# Tuning a nanobody against a cryptophyte phosphatase domain

A site that mixes hydrophobic side chains, exposed backbone and positive charges poses a chemical problem: a binder must cover the greasy parts without leaving polar groups buried and unpaired. Here the site belonged to a tyrosine-protein phosphatase domain-containing protein from Cryptophyceae, and the binder was a nanobody.

Target sequence: MAAKVVPPFRFAIVEVGVYRGAYPTLKNFAFLKSLHLKTMISLIPETPTNDLEDFCAMEGIQHIHHMVEKRKDDLTITVKDVVSILSTIVRSSQLPIYVHCLDGSEVTGLVFACLRRLQAWHYECIVNEFCRYARSGEISSAGV

Starting nanobody: EVQLVESGGGLVQAGGSLRLSCVASGITIKNDELAWYRQPPGNERDWVATIGLREELYADSVKGRFTVSRDNAKNTLYLQMNSLEPEDTATYYCWDNDNEIWGQGTLVTVSS

All structures and binding effects here were computed and would need confirming by experiment. Numbering runs sequentially along each chain, not by an antibody scheme, and residues are the binder's unless assigned to the target.

## Trial 1

Glu33 to Asn in the CDR1 loop came with Glu55 to Gln in CDR2 and Asn99 to Gly in CDR3. Glu33 had hydrogen-bonded to the backbone of target Ile13, and Glu55 to target Tyr19 and the backbone of target Gly17. Asn99 had no steady partner.

The predicted binding call was essentially no change, so the starting design stayed. Both amides kept the hydrogen bonds, suggesting that these needed no negative charge. Gly99 grazed target Arg135.

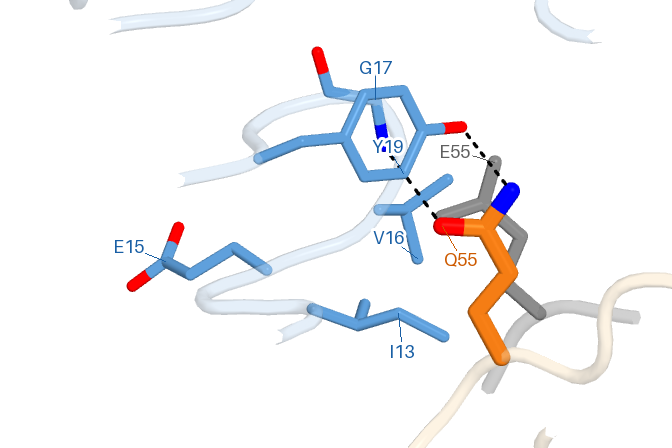
Glu55 to Gln, old side chain gray and new orange, with target Ile13, Val16, Gly17 and Tyr19 in blue. Dashes in these pictures mark polar contacts in a single prediction; the text counts only contacts that most of the models share.

## Trial 2

Asn97 to Val and Asp98 to Pro altered CDR3. Asn97 had hydrogen-bonded to the backbone of target Phe11, and Asp98 had formed a salt bridge with target Arg132.

The variant showed reduced predicted binding and was dropped. No reliable bound structure emerged, so contacts could not explain the loss.

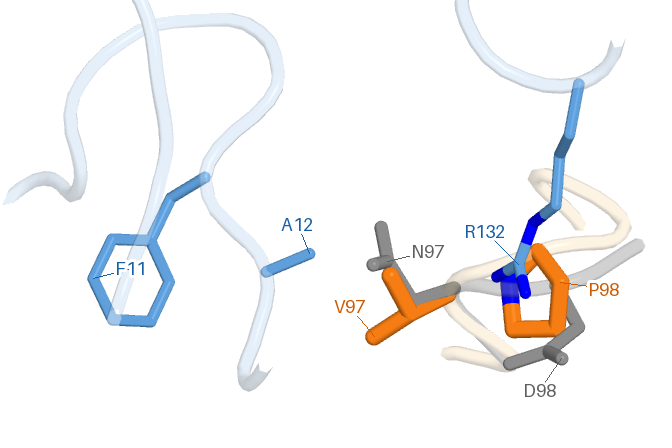
Asn97 to Val and Asp98 to Pro, overlaid on the earlier pose near target Phe11, Ala12 and Arg132.

## Trial 3

Glu33 to Asn was paired with Asp98 to Pro. Glu33 had rested against target Ala12 and Ile13, and Asp98 against target Arg132.

The computed verdict was an improved binder, which became the best design so far. Asn33 kept the backbone bond, while Pro98 lay against the target's helical Arg132 and Tyr133. The binder shifted, forming salt bridges from Asp32 to target Arg132 and from Arg54 to target Glu15. The gain may have come from adding ring packing while another acid took over the arginine.

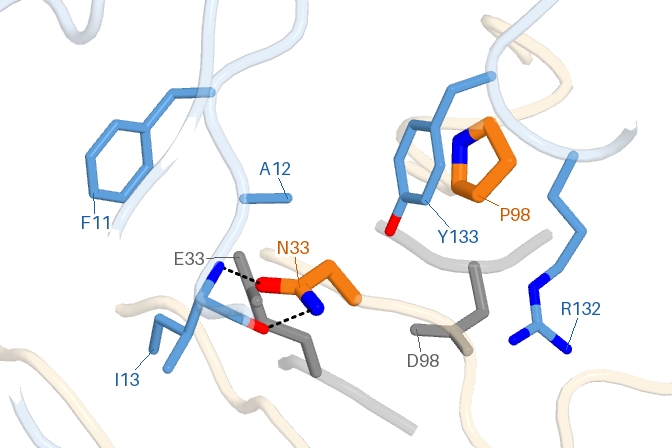
Glu33 to Asn and Asp98 to Pro, with target Ala12, Ile13, Arg132 and Tyr133.

## Trial 4

Thr50 to Ile and Arg54 to Lys changed CDR2. Thr50 had brushed target Ile13, and Arg54 had paired with target Glu15.

The variant was predicted to bind about as well as the best design so far and was not kept. Ile50 nestled against target Phe11, Ile13 and Phe31, but Lys54 lacked the salt bridge. The two effects may have cancelled.

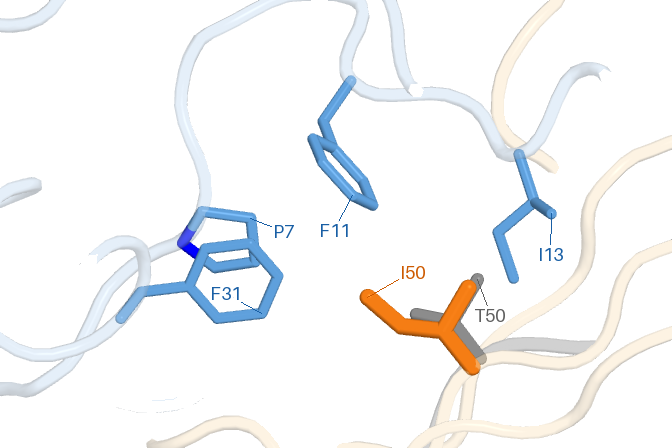
Thr50 to Ile, with target Pro7, Phe11, Ile13 and Phe31.

## Trial 5

This trial combined Asn33 to Gln, Pro98 to Asp and Asn99 to Arg. Asn33 had contacted target Ala12 and Ile13, Pro98 had met target Arg132 and Tyr133, and Asn99 had no lasting contact.

Adding these mutations was expected to weaken binding, and they were discarded. Gln33 kept the backbone bond but lost its packing against target Ile13. Asp98 paired with target Arg132 in place of Asp32 and left target Tyr133, while Arg99 found no partner. Reduced packing was a plausible cause.

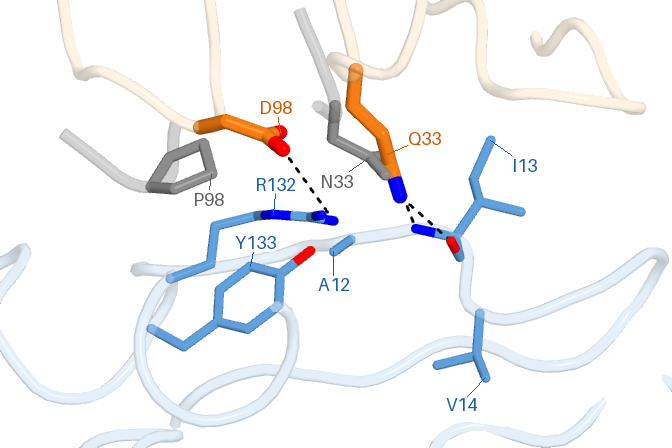
Asn33 to Gln and Pro98 to Asp, with target Ala12, Ile13, Arg132 and Tyr133.

## Trial 6

Glu55 to Gln was joined by Asn97 to Val. Glu55 had hydrogen-bonded to target Gly17 and Tyr19, while Asn97 had touched target Arg10 and bonded to the backbone of target Phe11.

With both present, modelled binding appeared greatly enhanced, giving a new best design so far. Gln55 kept all its predecessor's contacts, and Val97 only skimmed the target. Asn99 gained a hydrogen bond to target Arg132, and Asp46 settled against target Lys4.

A neutral amide may be cheaper to bury than an acid beside target Ile13 and Val16. Yet both mutations had appeared in combinations that brought no gain, so their value apparently depended on the surrounding sequence.

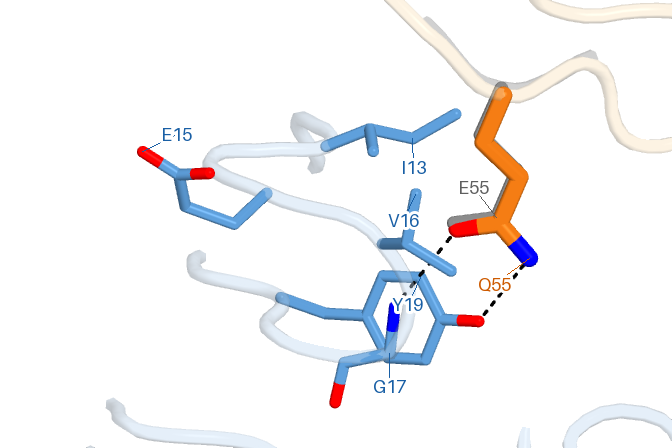
Glu55 to Gln, with target Ile13, Val16, Gly17 and Tyr19.

## Trial 7

Next came Leu57 to Ile, Val97 to Leu and Glu100 to Trp. Leu57 had sat against target Phe11, Ile13 and Leu35, Val97 had made only glancing contacts, and Glu100 had paired with target Arg10.

The predicted call was a large loss, and the variant was rejected. Its placement was uncertain, but removing the salt bridge or reshaping either hydrophobic side chain could have contributed.

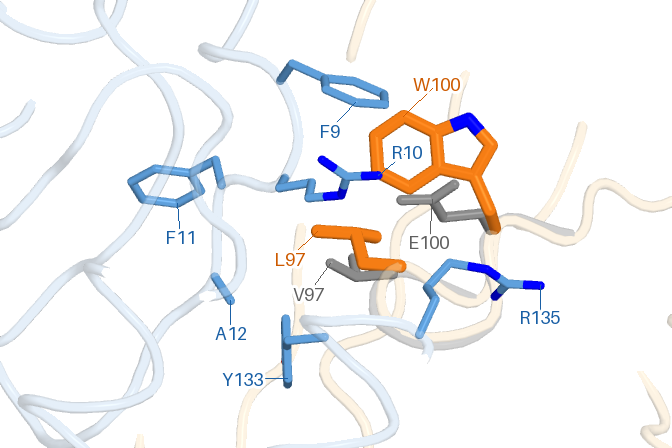
Val97 to Leu and Glu100 to Trp, overlaid on the earlier pose near target Phe9, Arg10, Tyr133 and Arg135.

## Trial 8

Thr28 to Asp accompanied Asn33 to Leu and Thr50 to Ile. Thr28 had grazed target Arg132, while Asn33 and Thr50 had both contacted target Ile13.

The variant showed sharply reduced predicted binding, gave no dependable pose and was dropped. Leucine's side chain cannot replace the hydrogen bond from Asn33 to the target backbone, a possible cause that this triple mutation did not isolate.

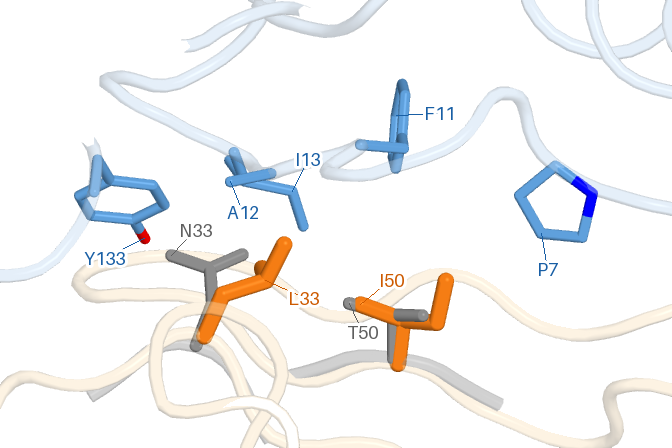
Asn33 to Leu and Thr50 to Ile, overlaid on the earlier pose near target Phe11, Ala12 and Ile13.

## Trial 9

Gln55 to Trp and Pro98 to Met introduced larger side chains. Gln55 had bonded to target Gly17 and Tyr19, and Pro98 had rested on target Arg132 and Tyr133.

The computed verdict was a severely impaired binder, which was not kept. Met98 retained proline's partners, but Trp55 lost the hydrogen bonds, as Asn99 did its bond to target Arg132. New bonds from Asp46 and Trp47 to the backbone of target Val5 apparently could not compensate.

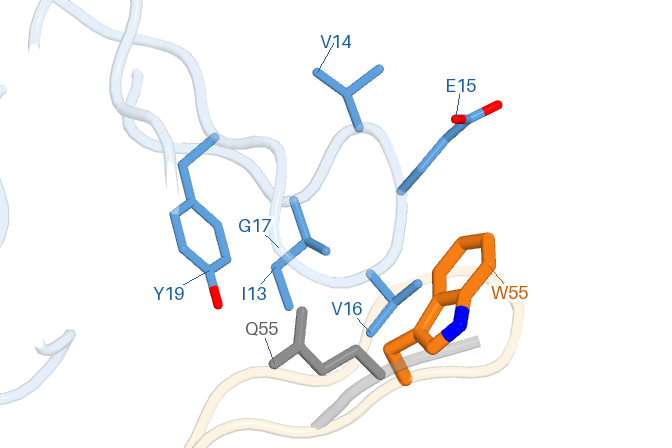
Gln55 to Trp, with target Ile13, Glu15, Val16, Gly17 and Tyr19.

## Trial 10

Asn33 to Tyr and Pro98 to Trp replaced compact residues that had met target Ala12 and Ile13, and target Arg132 and Tyr133, respectively.

The variant was predicted to bind far less avidly than the best design so far and was set aside. It could not be placed reliably, perhaps because the aromatic rings were too bulky.

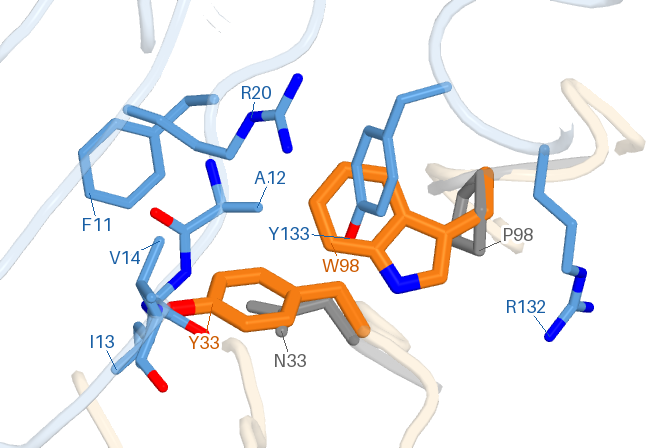
Asn33 to Tyr and Pro98 to Trp, overlaid on the earlier pose near target Ala12, Ile13, Arg132 and Tyr133.

## Trial 11

Gln55 to Met, Val97 to Phe and Asn99 to Trp followed. Gln55 had hydrogen-bonded to target Gly17 and Tyr19, and Asn99 to target Arg132 and Arg135. Val97 had touched the target lightly.

Adding these mutations was expected to make binding much weaker, so none was retained. Met55 preserved the packing, Phe97 brushed target Phe11, and Trp99 lay against target Arg135, Glu138 and Ile139. The hydrogen bonds lost at 55 and 99 probably outweighed the added packing.

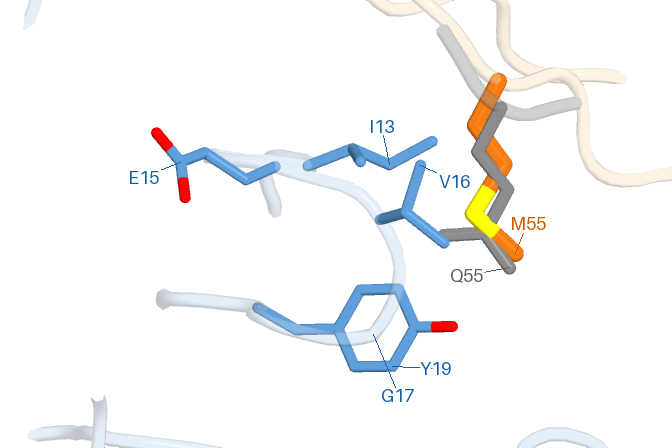
Gln55 to Met, with target Ile13, Val16, Gly17 and Tyr19.

## Trial 12

Asp32 to Thr and Glu100 to Tyr replaced acids that had paired with target Arg132 and Arg10, respectively.

In their presence, modelled binding appeared greatly diminished, and both were discarded. There was no trustworthy pose to inspect, but neutral side chains cannot form those salt bridges, which may explain the result.

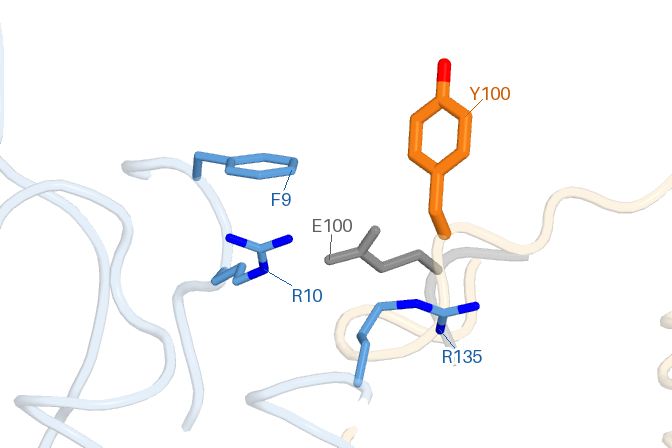
Glu100 to Tyr, overlaid on the earlier pose near target Phe9, Arg10 and Arg135.

## Trial 13

Asp32 to Glu came with Leu53 to Tyr and Asn99 to Gly. Asp32 had paired with target Arg132, Leu53 had no steady partner, and Asn99 had bonded to target Arg132 and Arg135.

The predicted call was a gain, and all three were carried forward. Glu32 kept the salt bridge, Tyr53 skimmed target Ile13 through Val16, and Gly99 made only faint contacts. New salt bridges joined Asp96 to target Arg132 and Glu100 to target Arg135. Glycine may have made room for these pairs, although its contribution was not isolated.

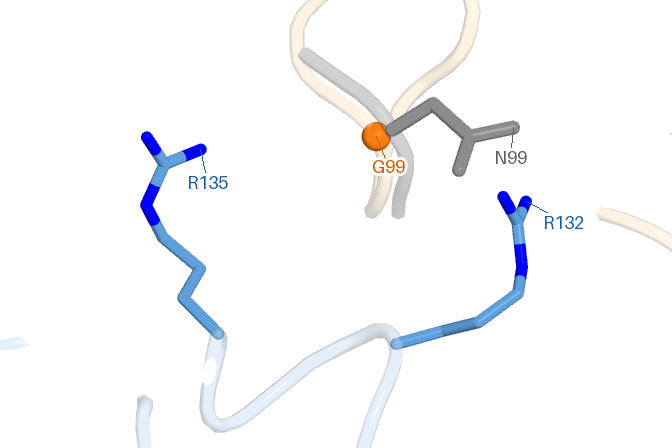
Asn99 to Gly, with target Arg132 and Arg135.

## Trial 14

Glu32 to Asp was combined with Asn33 to Asp. Glu32 had paired with target Arg132, and Asn33 had contacted target Ala12 and Ile13.

The variant showed greatly reduced predicted binding and was dropped. Both the salt bridge at 32 and the backbone bond at 33 survived, but Asp33 no longer packed against target Ile13, and Asp46 lost a salt bridge to target Lys4. These changes hardly explained so large a loss; partly burying a charge at 33 may have added to it.

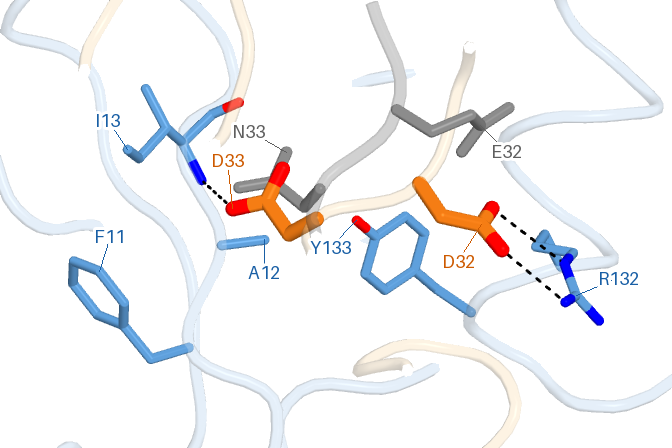
Glu32 to Asp and Asn33 to Asp, with target Ala12, Ile13 and Arg132.

## Trial 15

Arg54 to Lys was tried with Asp96 to Asn. Arg54 had only brushed target Val16, whereas Asp96 had paired with target Arg132.

The computed verdict was a severely impaired binder, and neither mutation was kept. Lys54 still brushed target Val16, but Asn96 had no steady contact and Glu100 lost its hold on target Arg135. Neutralizing position 96 seemed the likelier cause.

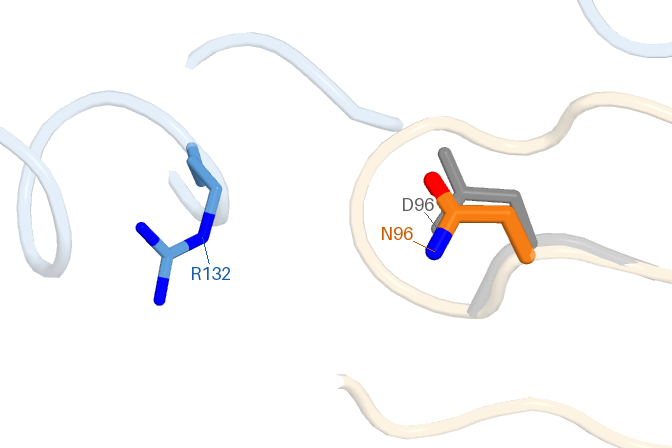
Asp96 to Asn, with target Arg132.

## What this target wants from a binder

The best design overall came from trial 13, with a confidently modelled interface and far better predicted binding than the start. It carried Asp32 to Glu, Glu33 to Asn, Leu53 to Tyr, Glu55 to Gln, Asn97 to Val, Asp98 to Pro and Asn99 to Gly.

Final nanobody: EVQLVESGGGLVQAGGSLRLSCVASGITIKNENLAWYRQPPGNERDWVATIGYRQELYADSVKGRFTVSRDNAKNTLYLQMNSLEPEDTATYYCWDVPGEIWGQGTLVTVSS

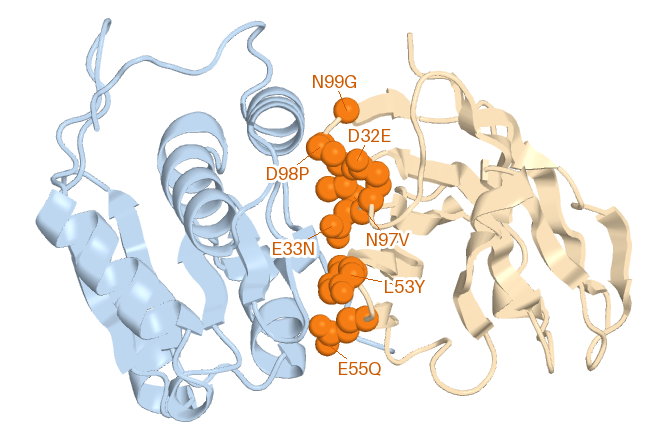
The whole final complex, target pale blue and binder pale orange, with side chains that differ from the start as orange spheres.

Because mutations always came in groups, preferences at single positions remain inferences. The predictions favored neutral amides where hydrophobic surface meets exposed backbone: Asn33 at target Ile13, and Gln55 at target Gly17 and Tyr19. They favored acids facing the basic residues, with Glu32 and Asp96 at target Arg132, Glu100 at target Arg10 and Arg135, and the unchanged framework residues Glu44 and Asp46 at target Lys4.

Nonpolar packing came from Trp47 on target Val5, Pro7 and Phe31, Leu57 on target Phe11, Ile13 and Leu35, and compact Pro98 on target Arg132 and Tyr133. The predictions disfavored combinations that neutralized the acids at 32, 96 or 100, put Asp at 33, or placed bulky hydrophobic side chains at 33, 55 or 97 through 99.